# Varying a minibinder against an archaeal metal-dependent regulator

The binder covers a largely helical surface of a metal-dependent transcriptional regulator from a Nitrososphaeria archaeon, where hydrophobic side chains lie beside a few charged ones. It is a 92-residue minibinder that meets this surface with helices 1 and 4.

Target: MEGTLKLSVREIDYLLTIFKKSREVGYARNKQVVEELGVSKSTASLMIKKLRNIGLVSGTSRKLKLTNKAEEVLTEKLWKHGVIENALHYLGVSLEDSCRLSWKIEPLLTREVVECIWRTLDEPMRCPCGIKLPDKRDTKSLSEYDVCRV

Starting design: SRKAKLEVLFLLYELAVIAEFERVRPRASKEARKALKRIEKDFKEVMRKRDEKSFKKALKYAKKVQRKGIPEMEIPARILIKLLEAILRLMQ

Structures and outcomes alike are computed rather than measured, with each mutation's effect inferred from a predicted interface. Each design is built on and compared with the incumbent, the best design so far. Mutations are always in the binder.

## 1. L15M + A86Y

L15 on helix 1 rests against target I105 and L109, and A86 on helix 4 against target L91. The model suggests that the pair leaves affinity lower than before, so the start remains the incumbent. No reliable pose emerges, and neither mutation can be singled out.

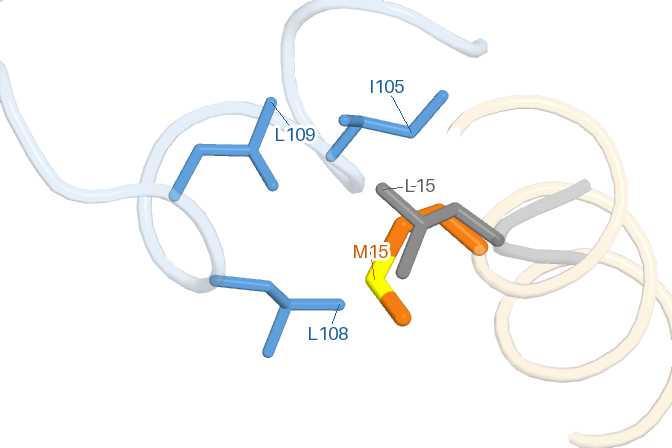
L15M near target I105, L108 and L109, with the old side chain gray, the new one orange and target residues blue. Dashes in these pictures mark polar contacts in a single prediction; only those that persist from model to model count as bonds in the text.

## 2. A16Y

A16 on helix 1 only grazes target L101. The thing to know about A16Y is that it weakens the predicted interaction, and it is dropped. The model cannot place this binder with confidence; tyrosine may be too large for the space.

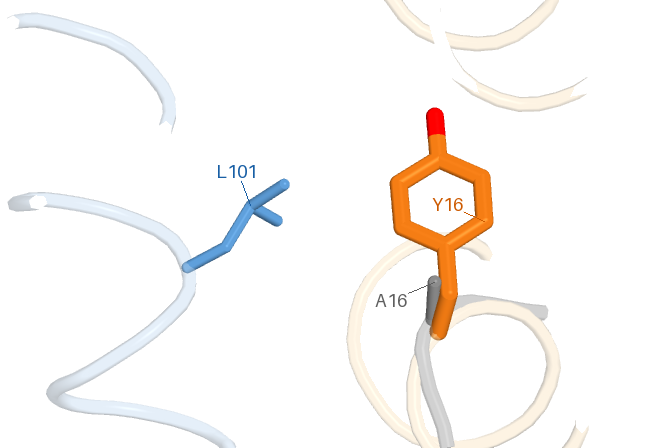
A16Y beside target L101.

## 3. L83W

L83 on helix 4 nestles against target L91 and V93. L83W, compared with the incumbent, is predicted to reduce affinity, so leucine stays. The pose is uncertain, but a rigid indole may fit this patch less well.

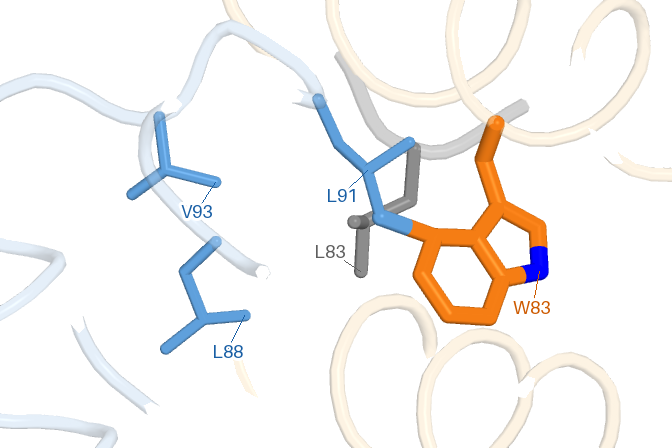
L83W with target L88, L91 and V93.

## 4. R23D

R23 on helix 1 holds its positive charge near target R100 and K104, both also positive. The predicted affinity class for R23D is greatly improved, and this design becomes the incumbent. D23 forms salt bridges with both residues and lies against K104. The gain probably comes from turning repulsion into attraction.

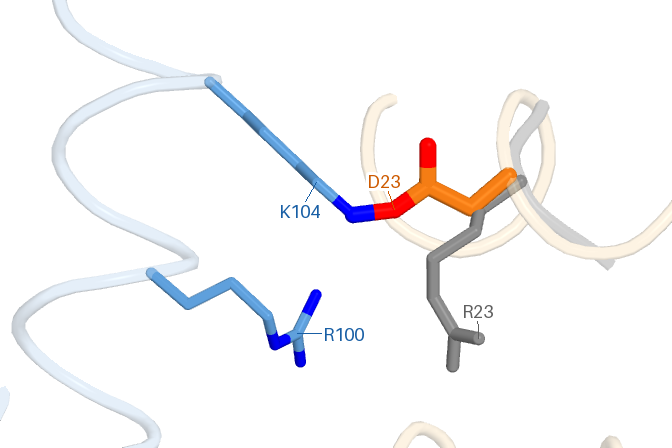
R23D facing target R100 and K104.

## 5. A86F

A86 meets target L91 with just a methyl side chain. With A86F, modelled binding goes down sharply, and alanine is kept. The ring touches target Y90 and L91. Elsewhere, binder L12 and E20 gain contacts, but D23 loses its bridge to target R100 and K82 parts from target V93. Bulk here may shift the whole binder.

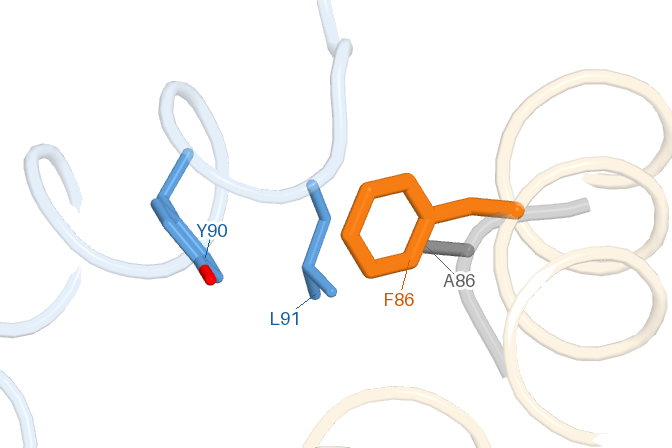
A86F against target Y90 and L91.

## 6. R78V

R78 on helix 4 forms a salt bridge with target D97. The model suggests that R78V leaves affinity far lower than before, so arginine stays. There is no dependable pose to inspect, but short, uncharged valine cannot make that bridge, which likely explains the loss.

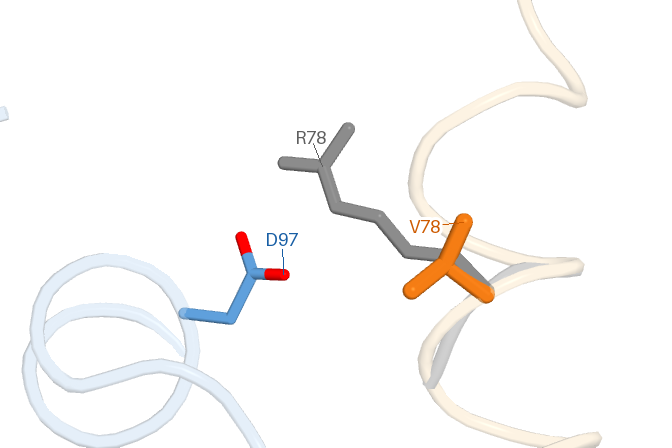
R78V near target D97, with the variant laid onto the earlier design's pose.

## 7. L9A + F43M

L9 on helix 1 touches target L91, while F43 on helix 2 has no lasting target contact. The thing to know about this pair is that it strengthens the predicted interaction, and both mutations join R23D in the incumbent.

A9 still touches L91, and M43 remains off the interface. Binder K5, L12 and I79 gain contacts with target Y90, I105 and V93, respectively. A smaller residue 9 may let the helices settle closer, though neither mutation is tested alone.

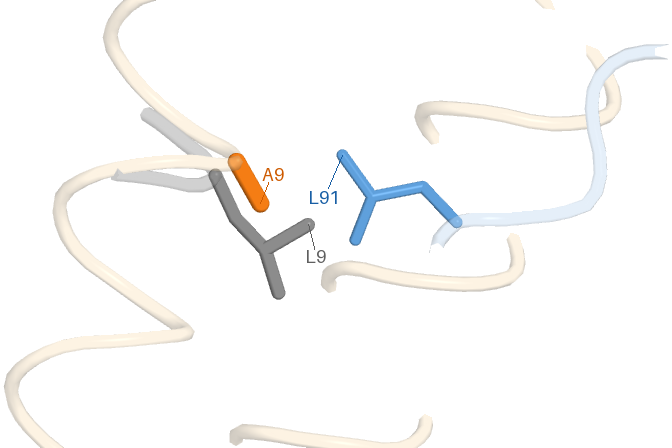
L9A beside target L91.

## 8. K5L + L15F

On helix 1, K5 lies against target Y90 and T120, and L15 against target I105 and L109. The pair is predicted to preserve affinity, so the incumbent stands. Both positions keep their partners, and F15 adds target L108. Binder L11 and L83 gain contacts while L12 loses one, with no evident net benefit.

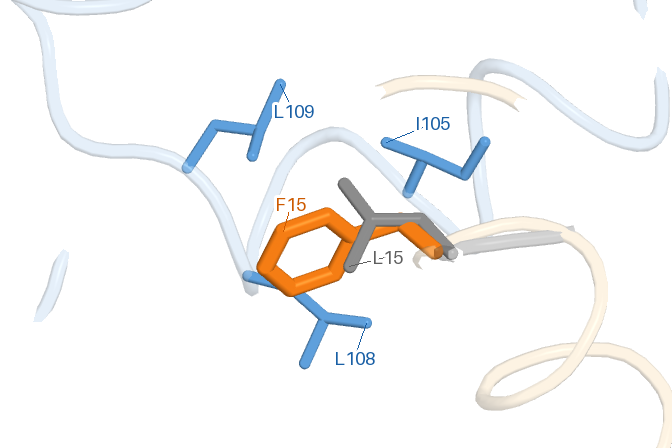
L15F with target I105, L108 and L109.

## 9. A19V + L83Y

A19 on helix 1 touches target K104, and L83 touches target L91 and V93. Predicted affinity for the pair is classed as compromised, and it is discarded. V19 keeps its contact and Y83 adds target L88 and L101, but binder I79 and K82 both lose target V93. As with L83W, an aromatic may crowd helix 4, although A19V could contribute.

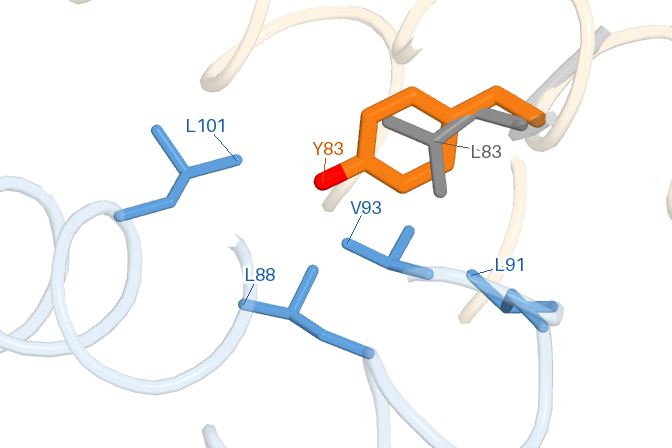
L83Y among target L88, L91, V93 and L101.

## 10. D23E

D23 bridges target R100 and K104. What happens to modelled binding with D23E is that it stays put, and aspartate is retained. The longer glutamate bridges only K104, suggesting that the negative charge matters more than the exact pairing.

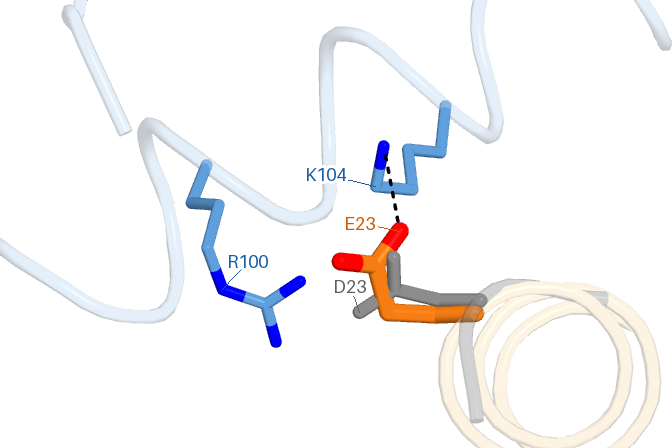
D23E facing target R100 and K104.

## 11. K5R + L12F

K5 touches target Y90 and T120; L12, further along helix 1, sits among target A87, L88 and I105. The model suggests that the pair leaves affinity where it was, and neither is adopted.

R5 keeps Y90, hydrogen-bonds to the T120 backbone and bridges target D122. F12 adds target I84, L91 and I117, while binder A19 loses target K104. The richer contacts do not explain the flat result.

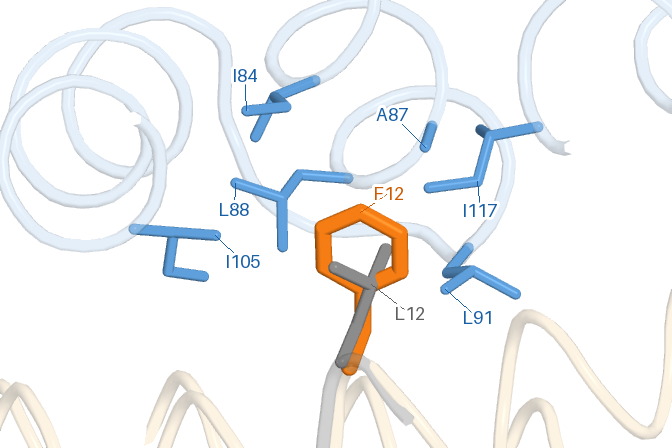
L12F among target I84, A87, L88, L91, I105 and I117.

## 12. V8M

V8 on helix 1 leans on target I117 and T120. V8M leaves the predicted interaction essentially alone, so valine stays. Methionine keeps I117 and trades T120 for target A87, Y90, L91 and L121. This mostly nonpolar patch seems to accept either side chain.

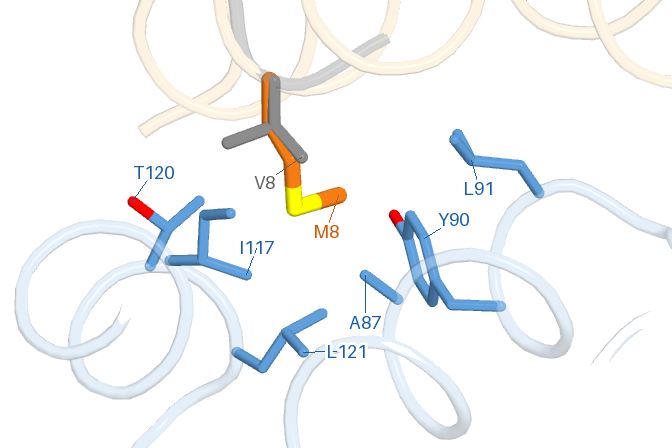
V8M with target A87, Y90, L91, I117, T120 and L121.

## 13. D23E + I75P

D23 pairs with target R100 and K104, while I75 on helix 4 only brushes target D97 and R100. Compared with the incumbent, this design is predicted to preserve affinity, and it is not kept. E23 now bridges R100 alone, P75 grazes that residue, and binder E20 gains target L101. Again, keeping the charge at 23 appears sufficient.

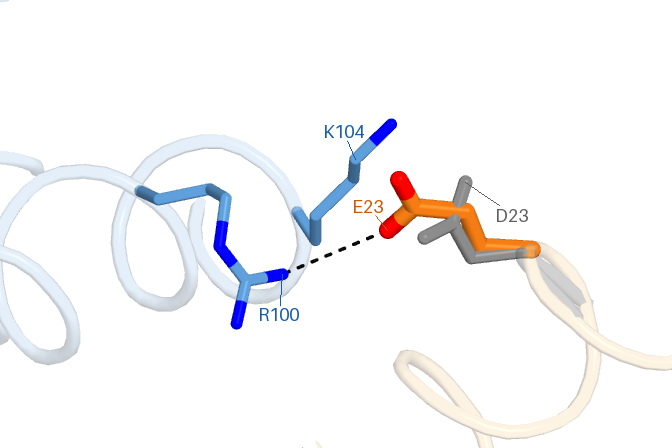
D23E in this double mutant, beside target R100 and K104.

## 14. K82R

K82 on helix 4 lies across target loop residues G92 and V93. The predicted affinity class for K82R is unaltered, and lysine stays. Arginine touches the same residues, probably because either side chain offers a long aliphatic stem.

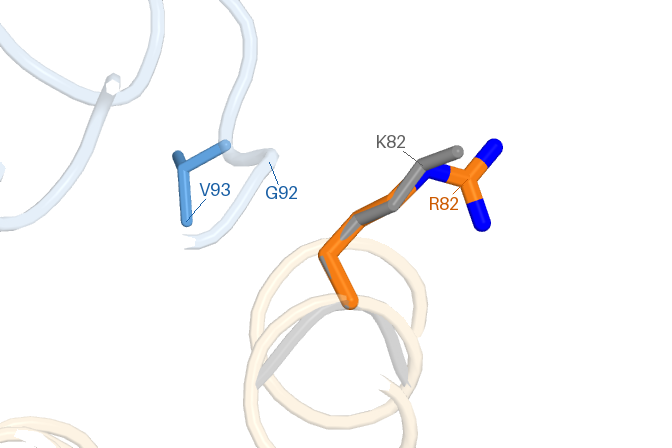
K82R over target G92 and V93.

## 15. L15I + R89Y

L15 contacts target I105 and L109, and R89 on helix 4 scarcely reaches target L91. With this pair, modelled binding stays put, as does the incumbent. I15 adds target L108, Y89 finds no steady partner, and binder L12 and A19 each lose a contact. Position 15 seems to tolerate several hydrophobic shapes.

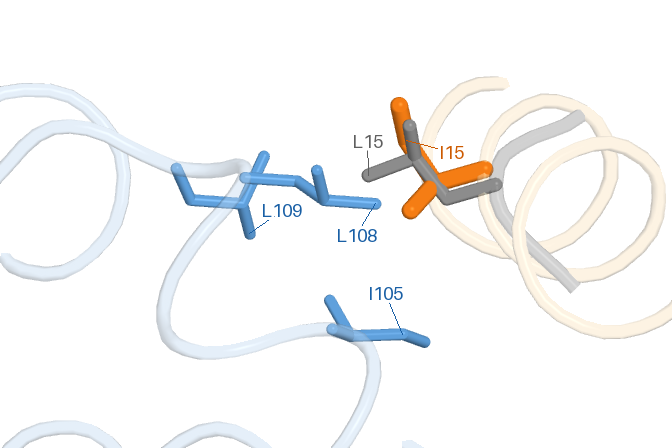
L15I with target I105, L108 and L109.

## 16. R48K + I75T

R48 on helix 2 makes no stable target contact, and I75 skims target D97 and R100. The model suggests that affinity remains where it was, so neither mutation is carried forward. K48 and T75 are as uninvolved as their predecessors, which probably explains the result.

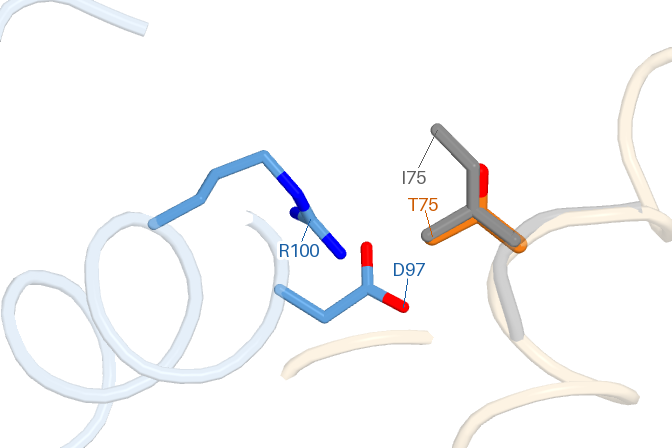
I75T near target D97 and R100.

## 17. I75Y

I75 sits at the edge of contact with target D97 and R100. The thing to know about I75Y is that it leaves the predicted interaction about the same, and isoleucine stays. Tyrosine presses against both residues and hydrogen-bonds to the target L101 backbone. Binder A16 gains L101, while I79 loses target V93, a possible offset.

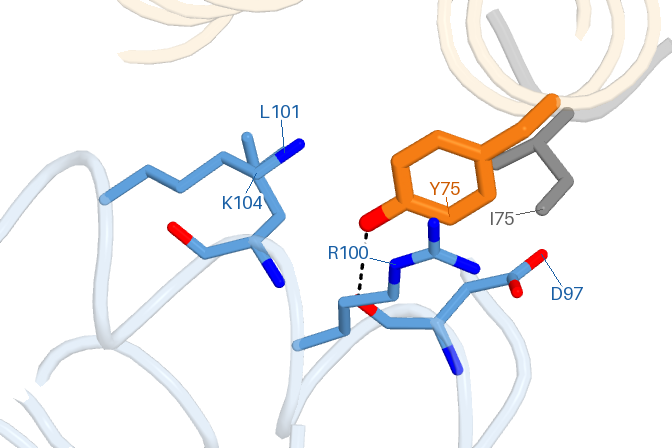
I75Y with target D97, R100, L101 and K104.

## 18. L12W + D23Q

L12 contacts target A87, L88 and I105, and D23 bridges target R100 and K104. Compared with the incumbent, the pair is predicted to reduce affinity greatly, and it is rejected.

Neutral Q23 touches K104 but forms neither bridge. W12 trades I105 for target I84, L91, L109 and I117, while binder K5 and K82 lose target T120 and V93, respectively. Losing the charge is a plausible cause, but tryptophan's bulk may share responsibility.

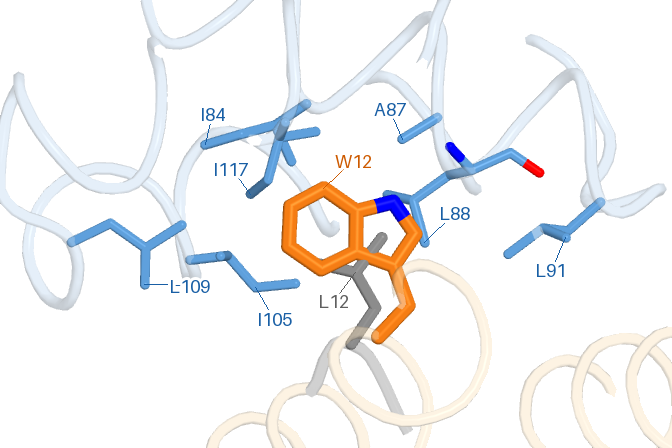
L12W among target I84, A87, L88, L91, I105, L109 and I117.

## What this target wants

The best design overall is design 7, carrying R23D + L9A + F43M. Its predicted binding is far better than the start's, and its interface is modelled confidently.

Final design: SRKAKLEVAFLLYELAVIAEFEDVRPRASKEARKALKRIEKDMKEVMRKRDEKSFKKALKYAKKVQRKGIPEMEIPARILIKLLEAILRLMQ

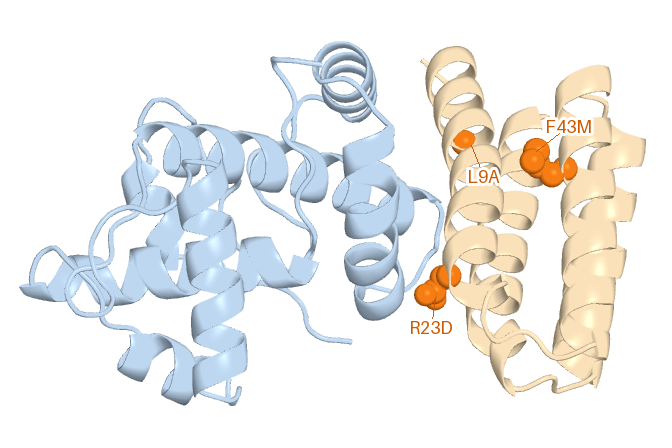
The final complex, with the target pale blue, the binder pale orange and side chains that differ from the start as orange spheres.

The predictions favor complementary charges: aspartate or glutamate at binder position 23, facing target R100 and K104 alongside binder E20, and arginine at 78, facing target D97.

They also favor hydrophobic side chains at binder positions 8, 12, 15, 79 and 83, covering the target's nonpolar surface, and a long lysine or arginine at 82 over its loop. Alanine suits 86 and apparently 9, although L9A is tested only with F43M.

The things to avoid are a positive charge at 23 (and possibly a neutral residue), loss of the bridge at 78, and aromatic residues at 16, 83 or 86. Extra contacts alone do not reliably raise predicted affinity.